Engineer: This site is made largely of strands, with backbone groups that need hydrogen-bond partners and greasy side chains interleaved with charged ones. How does a small protein satisfy both? The target is a polymerase/histidinol phosphatase N-terminal domain-containing protein from a Chloroflexota bacterium, possibly just one domain of it, and the minibinder has 66 residues.

Target: MKIDLHIHTKTGSDGNLSIEEVFKEAKRRNIDLMSITDHDSIDCQEKAILLAKEYGITYIPGVELNVTFQYPGSQPISLDFLGYQYDIGNPALKNKLQLIRERLLIDLPKQSEPRIRC

Starting binder: SKSFDIELRLEDNTLIVDLISDDGNRSREEIPGVEPGDRLEAELSFNERDQVIFDVEGKRLTVQLN

Folding the sequences together gives this model.
């Protein structure tokens, strides 16, 4: 079984391939389970869900969330987290209010990040 | 494309959460009782009106994307 849960697209963020090209490549590589985790964007997810059904690939909607965190008196730091839809079922009537829901676990730093040790 | 940012600031034991749209619209909530190293549970959702909804530790932030 082949799995890729950290894919970026050109359409959604900083990837090199369009959504369609991503699915063609996934099929060529025999990917069984995949997630597109574009930076701070879920714009591609409706189309990705449809393409996954078309290509017969198991798909989990995702996102790579960039969070800026700051302690008092320190410079802000950038943290990246991956989020995935934990409920693959889609409630029919509630789609108007919450089309795609992504669950995230955000681990706060224990203290200001130390200066890069040389 | 439509995007957003999330900013977290921990001041004493209060986590200040901002959800910010591309055009600078901002939603803010404060979460008391947060310590360094805590794990937060959150949910990100996107509705048909191009609103981003960020639920974190029982607080809800909403911003309109344009």
């Amino acid at each position: 079984m082949k799995i890729d849960l950290h894919i970026h697209t050109k359409t959604g963020s900083d990837g090199n391939l369009s959504i369609e090209e991503v699915f063609k490549e996934a099929k060529r590589r025999n990917i069984d389970l995949m997630s597109i985790t574009d930076h701070d964007s879920i714009d591609c997810q409706e189309k990705a869900i449809l393409l996954a059904k078309e290509y017969g690939i198991t798909y989990i909607p995702g996102v790579e969330l960039n969070v800026t965190f700051q302690y008092p008196g320190s410079q802000p730091i950038s943290l990246d987290f991956l989020g995935y839809q934990y409920d693959i079922g889609n409630p029919a009537l509630k789609n108007k209010l919450q089309l795609i829901r992504e669950r995230l676990l955000i681990d706060l730093p224990k203290q200001s990040e130390p200066r890069i040790r040389c | 494309s439509k995007s957003f940012d999330i900013e977290l600031r921990l001041e004493d034991n209060t986590l200040i959460v901002d959800l910010i749209s591309d055009d600078g619209n901002r939603s803010r909530e404060e979460i008391p009782g947060v310590e360094p190293g805590d794990r937060l549970e959150a949910e990100l959702s996107f509705n048909e009106r191009d609103q981003v909804i960020f639920d974190v530790e029982g607080k809800r932030l909403t911003v309109q994307l344009n």

Analyst: All structures and binding effects here are computed, not measured. The binder's strand 1 pairs with the target's backbone at Thr68 and Gln70, while its strand 4 runs along the target from Glu102 to Pro109. Each mutant is compared with the template, the best design so far.

Engineer: What does E43W do, on the binder's strand 4?

Analyst: Predicted affinity rises sharply. Glu43 rests against the target's Arg101 alone, whereas Trp43 spreads across Arg101, Glu102 and Arg103, and the binder's Glu41 adds packing against Arg103. A broad aromatic ring probably suits arginine's long carbon chain and flat, charged tip. This mutant becomes the template.

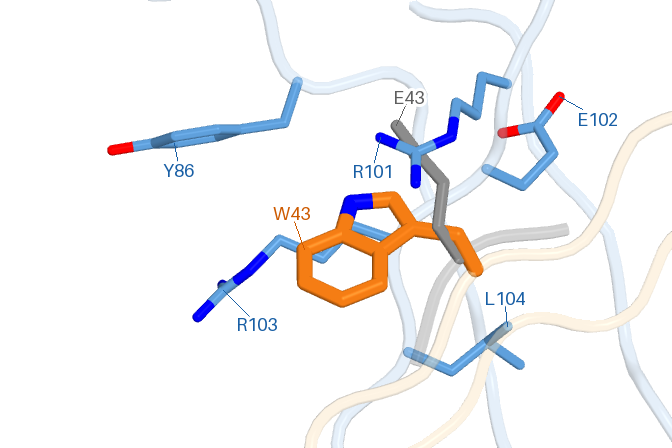
E43W beside target Tyr86 and Arg101 to Leu104, with the old side chain gray, the new one orange and the target blue. Only one of the repeated predictions is pictured each time, with dashes for its possible hydrogen bonds; only those that persist from model to model count as bonds in the text.

Engineer: And D38H with E41S, on the same strand?

Analyst: That mutant is much less likely to bind, by the model, and has no reliable pose. In the template, Asp38 bonds through its backbone to the target's Leu108, and Glu41 lies against Leu105 and forms a salt bridge with Arg103. Serine lacks that reach and charge, a plausible cause, though His38 may contribute. Neither swap stays.

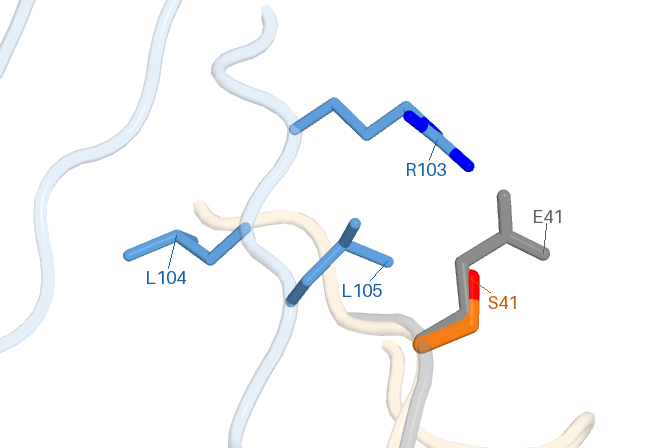
E41S laid onto the template's pose, near target Arg103, Leu104 and Leu105.

Engineer: What about R9L on strand 1 together with F54W on strand 5?

Analyst: The modelled interface deteriorates severely, leaving no trustworthy arrangement. Arg9 only grazes the target's Gln70, while Phe54 sits against the target's Ile106. The larger tryptophan may not fit there, but the two effects are not separated. The template stands.

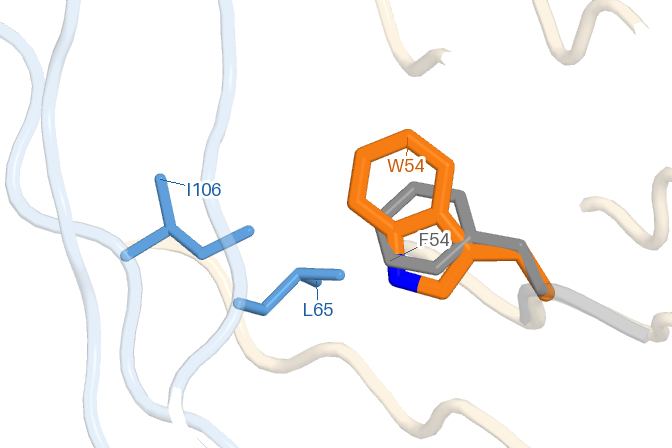
F54W superimposed on the template's pose, with target Leu65 and Ile106.

Engineer: How does R9F fare alongside D22E?

Analyst: The mutant is predicted to bind more tightly. Where Arg9 brushes the target's Gln70, Phe9 settles against Gln70 and Pro72, and the binder's Glu11 now meets Pro72 too. Aromatic rings often stack well on proline. Loop position 22 has no lasting target contact in either form, so Phe9 is the likelier contributor, though unproven. Both swaps enter the template.

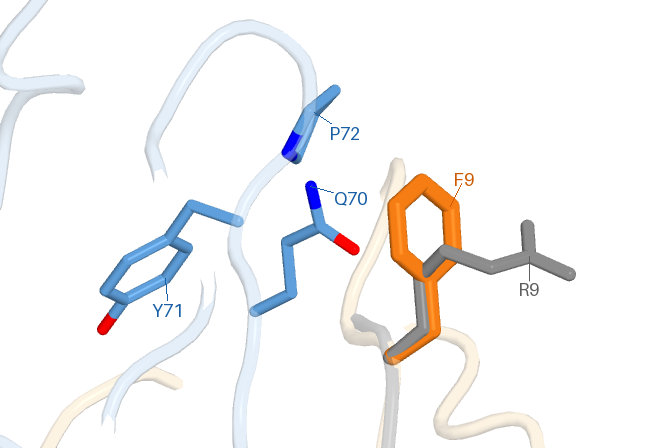
R9F next to target Gln70, Tyr71 and Pro72.

Engineer: What happens with L40P in strand 4?

Analyst: It is predicted to be strongly deleterious, and the model cannot place the binder with confidence. Leu40 makes a backbone hydrogen bond with the target's Ile106 and leans on Leu108. Proline has no amide hydrogen and bends strands, so it probably disrupts the pairing. Leucine stays.

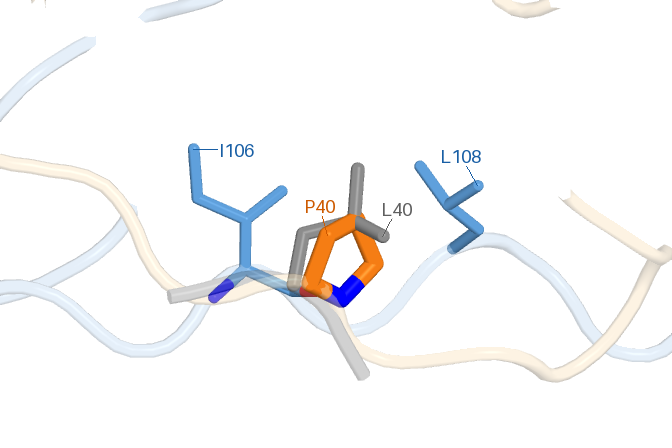
L40P overlaid on the template's pose, beside target Ile106 and Leu108.

Engineer: And T62I, on strand 6?

Analyst: Predicted affinity is essentially unchanged. Neither threonine nor isoleucine holds a contact with the target here, so the added greasy surface has no partner. The binder's Pro36 picks up the target's Gln111 without evident benefit, and the swap is left out.

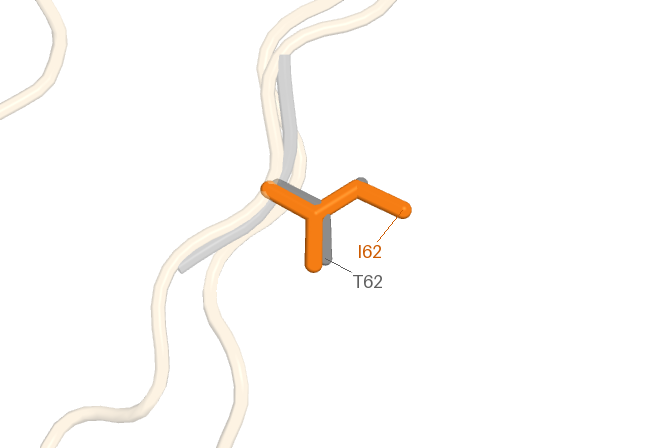
T62I, with no target residue near enough to draw.

Engineer: What does L44E do, back on strand 4?

Analyst: Predicted affinity falls steeply, with no dependable pose. Leu44 nestles against the target's Val63 while its backbone bonds to Glu102. Glutamate would bring a charge into that nonpolar contact, and stripping away its water is probably too costly. The template keeps Leu44.

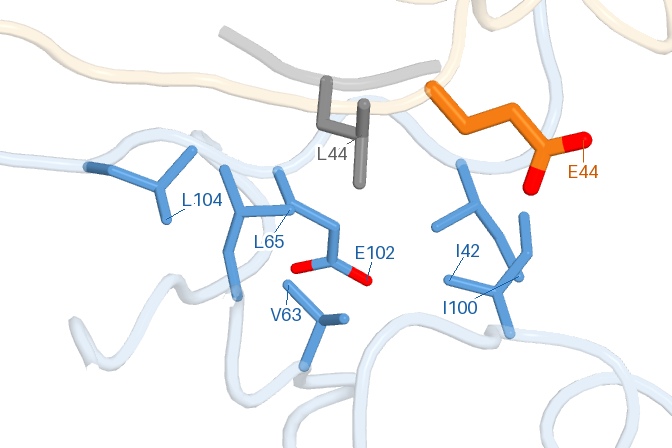
L44E placed on the template's pose, among target Ile42, Val63, Leu65, Ile100, Glu102 and Leu104.

Engineer: Suppose F9R and W43T come together?

Analyst: The binder is predicted to bind far more weakly. Arg9 skims the target's Gln70 and gives up Pro72, while Thr43 keeps Arg101 but loses Arg103. The binder's Glu11 and Ala42 also lose their packing on the target's Pro72 and Ile106, respectively, and its Asp55 loses a salt bridge to Arg101. That fits the rings supplying useful surface, though their shares are unknown. Both rings are retained.

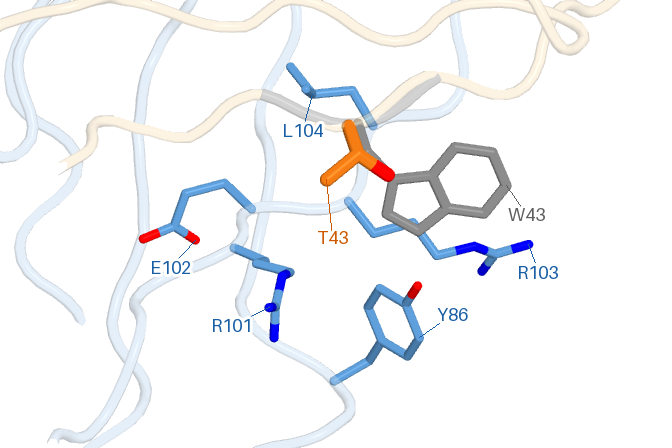
W43T near target Tyr86 and Arg101 to Leu104.

Engineer: How about L40M?

Analyst: It is predicted to be neutral. Met40 preserves the backbone bond to the target's Ile106 and the contact with Leu108, and adds packing against Ile106; the binder's Pro36 also reaches Gln111. Given the proline result, this position seems to accept a flexible nonpolar chain as long as strand pairing survives. With no gain, Leu40 remains.

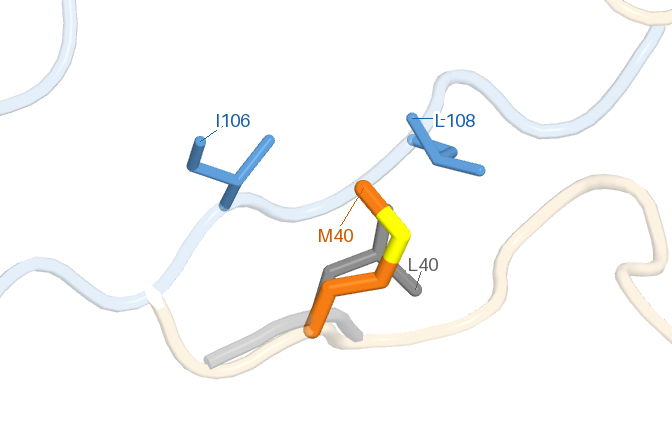
L40M beside target Ile106 and Leu108.

Engineer: What comes of D12N, T14V and P32S together?

Analyst: The modelled interface is about as good as before. These binder positions lie in a loop, strand 2 and strand 3, respectively, and none engages the target steadily before or after. The mutant is set aside.

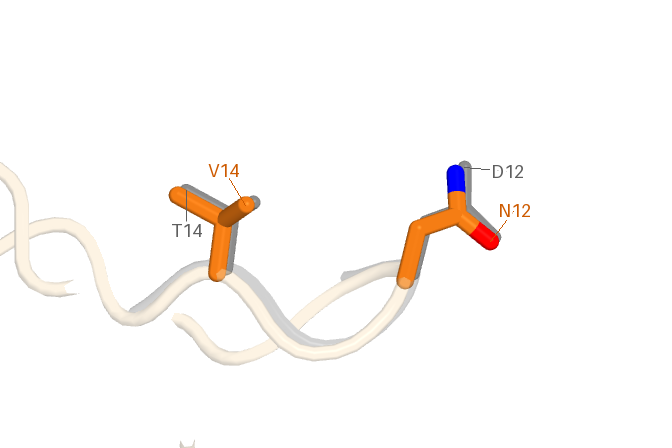
D12N and T14V, with no target residue close enough to show.

Engineer: And A42I, within strand 4?

Analyst: The mutant is far less likely to bind, by the model, which finds no convincing placement. Ala42 hydrogen-bonds through its backbone to the target's Leu104 and tucks its methyl against Ile106. Isoleucine ordinarily suits strands, so the likely trouble is bulk prying the chains apart. Alanine is kept.

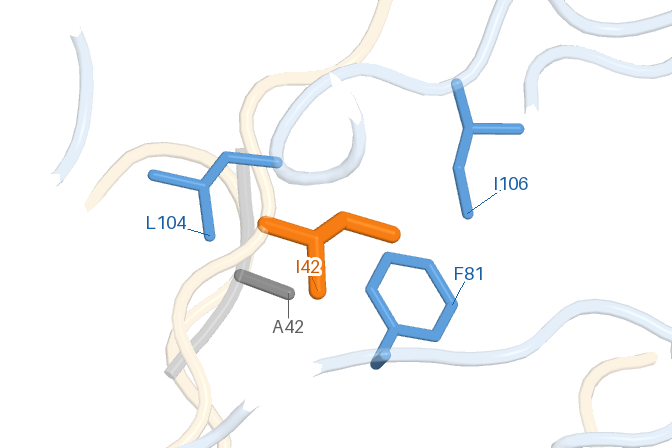
A42I mapped onto the template's pose, with target Phe81, Leu104 and Ile106.

Engineer: What does W43E do in the current template?

Analyst: Predicted affinity drops a long way. Glu43 forms a salt bridge with the target's Arg101 and touches Tyr86, but the ring's packing across Arg101 and Arg103 is gone. The binder's tip also shifts: Lys2 leaves the target's Asp40 and Asn66 for Ile42, and Ser1 bonds to the target's Asp43. This lone reversal suggests that covering the arginines is worth more here than pairing with one's charge. Trp43 stays.

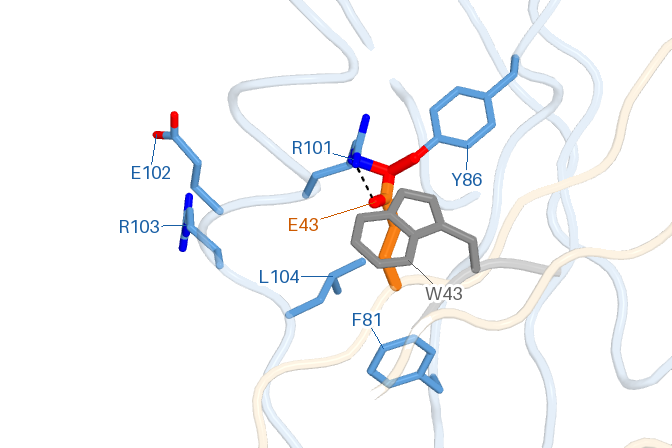
W43E among target Phe81, Tyr86 and Arg101 to Leu104.

Engineer: What about S3R, P32S and D55E as a set?

Analyst: The modelled interface improves. Positions 3 and 32 have no persistent target contact either way. On strand 5, Glu55 keeps the salt bridge that Asp55 makes with the target's Arg101. Elsewhere, the binder's Arg60 no longer sits near that like charge, and Pro36 gains the target's Gln111. Reduced repulsion may help, but no single swap can be credited. All three join the template.

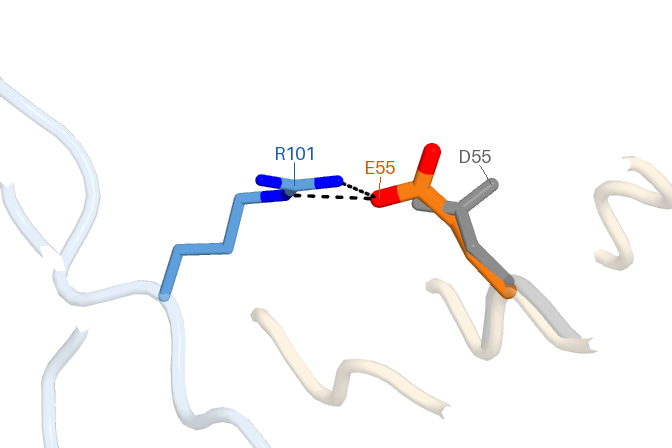
D55E next to target Arg101.

Engineer: How do F9L and D38V compare?

Analyst: Together they are predicted to be neutral. Leu9 covers the target's Gln70 and Pro72, as Phe9 does, and adds Tyr71. Val38 retains the backbone bond to Leu108, while the binder's Pro36 loses Gln111. Unless the effects cancel, position 9 needs no ring and position 38 no charge. That also points toward F54W in the earlier pairing with R9L. The template is unchanged.

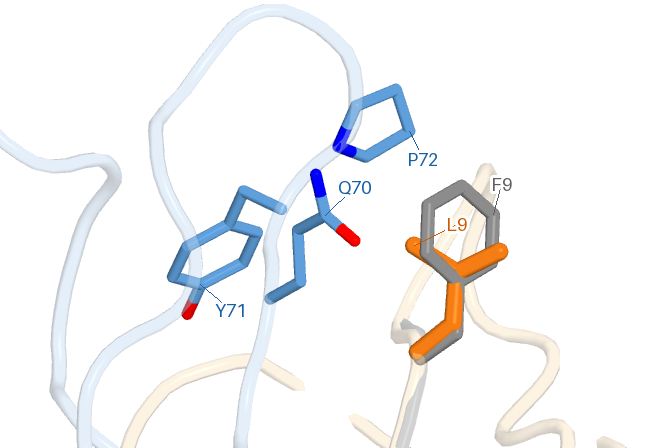
F9L beside target Gln70, Tyr71 and Pro72.

Engineer: What happens with L8S on strand 1?

Analyst: It is predicted to be highly deleterious, and the binder's position becomes uncertain. Leu8 presses against the target's Val67 and Phe69, while its backbone bonds to Thr68 and Gln70. Serine could make those bonds too, so the loss probably reflects missing nonpolar bulk. The swap is dropped.

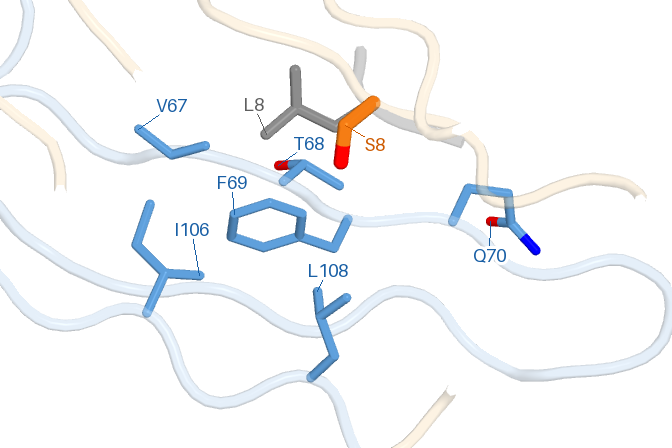
L8S near target Val67 to Gln70, Ile106 and Leu108.

Engineer: And L8K with E41D?

Analyst: This mutant is predicted to bind much more weakly, with no credible pose. Lysine would put a charge against the target's Val67 and Phe69. Aspartate keeps Glu41's charge but may be too short to reach the target's Arg103 and Leu105. Either could be responsible, and neither is adopted.

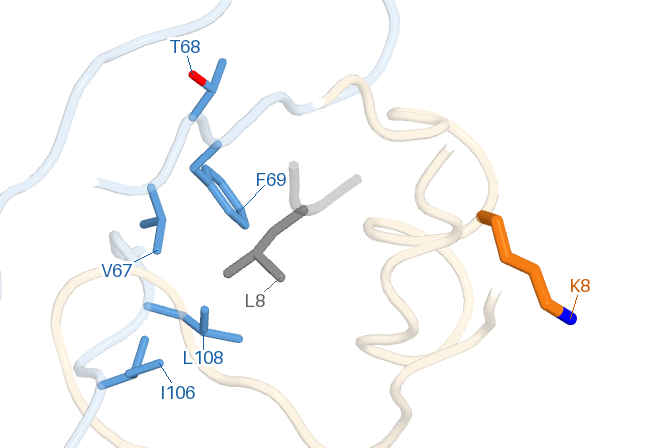
L8K laid over the template's pose, with target Val67, Thr68, Phe69, Ile106 and Leu108.

Engineer: What about F4L on strand 1 with F46L on strand 4?

Analyst: The modelled interface deteriorates greatly. Phe4 lies against the target's Asp40 and Leu65, whereas Leu4 hardly reaches Asp40. Leu46 keeps Phe46's contact with the target's Ile42 and adds Asp43. The binder's Arg3 gains a salt bridge to Asp40, but Lys2 loses its hold on Asp40 and Asn66. The contacts implicate position 4 more, without isolating it. Both phenylalanines remain.

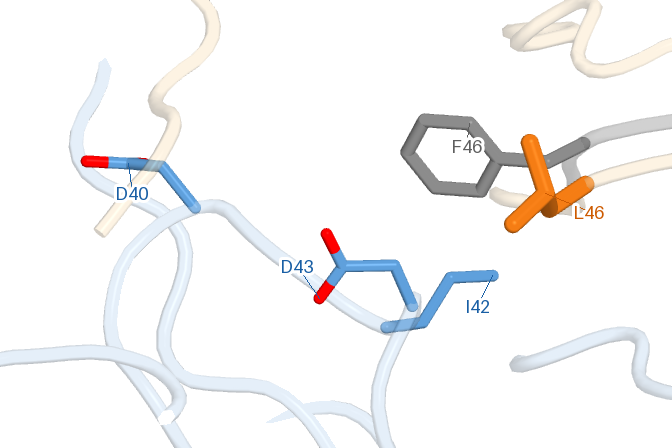
F46L beside target Asp40, Ile42 and Asp43.

Engineer: Which design comes out best overall?

Analyst: The one carrying S3R, R9F, D22E, P32S, E43W and D55E. It is predicted to bind far more tightly than the start, and its modelled interface is confident.

Final binder: SKRFDIELFLEDNTLIVDLISEDGNRSREEISGVEPGDRLEAWLSFNERDQVIFEVEGKRLTVQLN

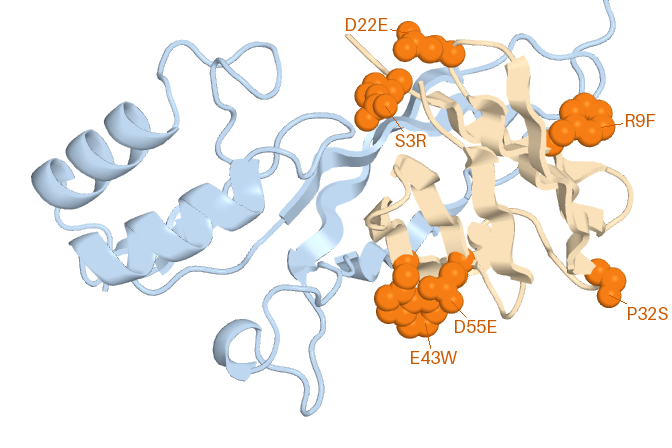
The final complex, with the target pale blue, the binder pale orange and side chains that differ from the start as orange spheres.

Engineer: So what does this target want from a binder?

Analyst: The predictions favor two well-paired strands with closely fitted nonpolar side chains. On strand 1, that means Leu8 against the target's Val67 and Phe69, phenylalanine or leucine at position 9 beside Pro72, and probably Phe4 against Leu65. On strand 4, it means leucine or methionine at 40, a small alanine at 42, Leu44 against the target's Val63, and above all Trp43 across Arg101 and Arg103. Glutamates at binder positions 41 and 55 complement those arginines, and Phe54 suits the target's Ile106, although none of these is varied alone.

The predictions disfavor proline at binder position 40, extra bulk at 42 and possibly 54, a polar residue at 8, a charge at 44, and giving up the ring at 43, even for a salt bridge.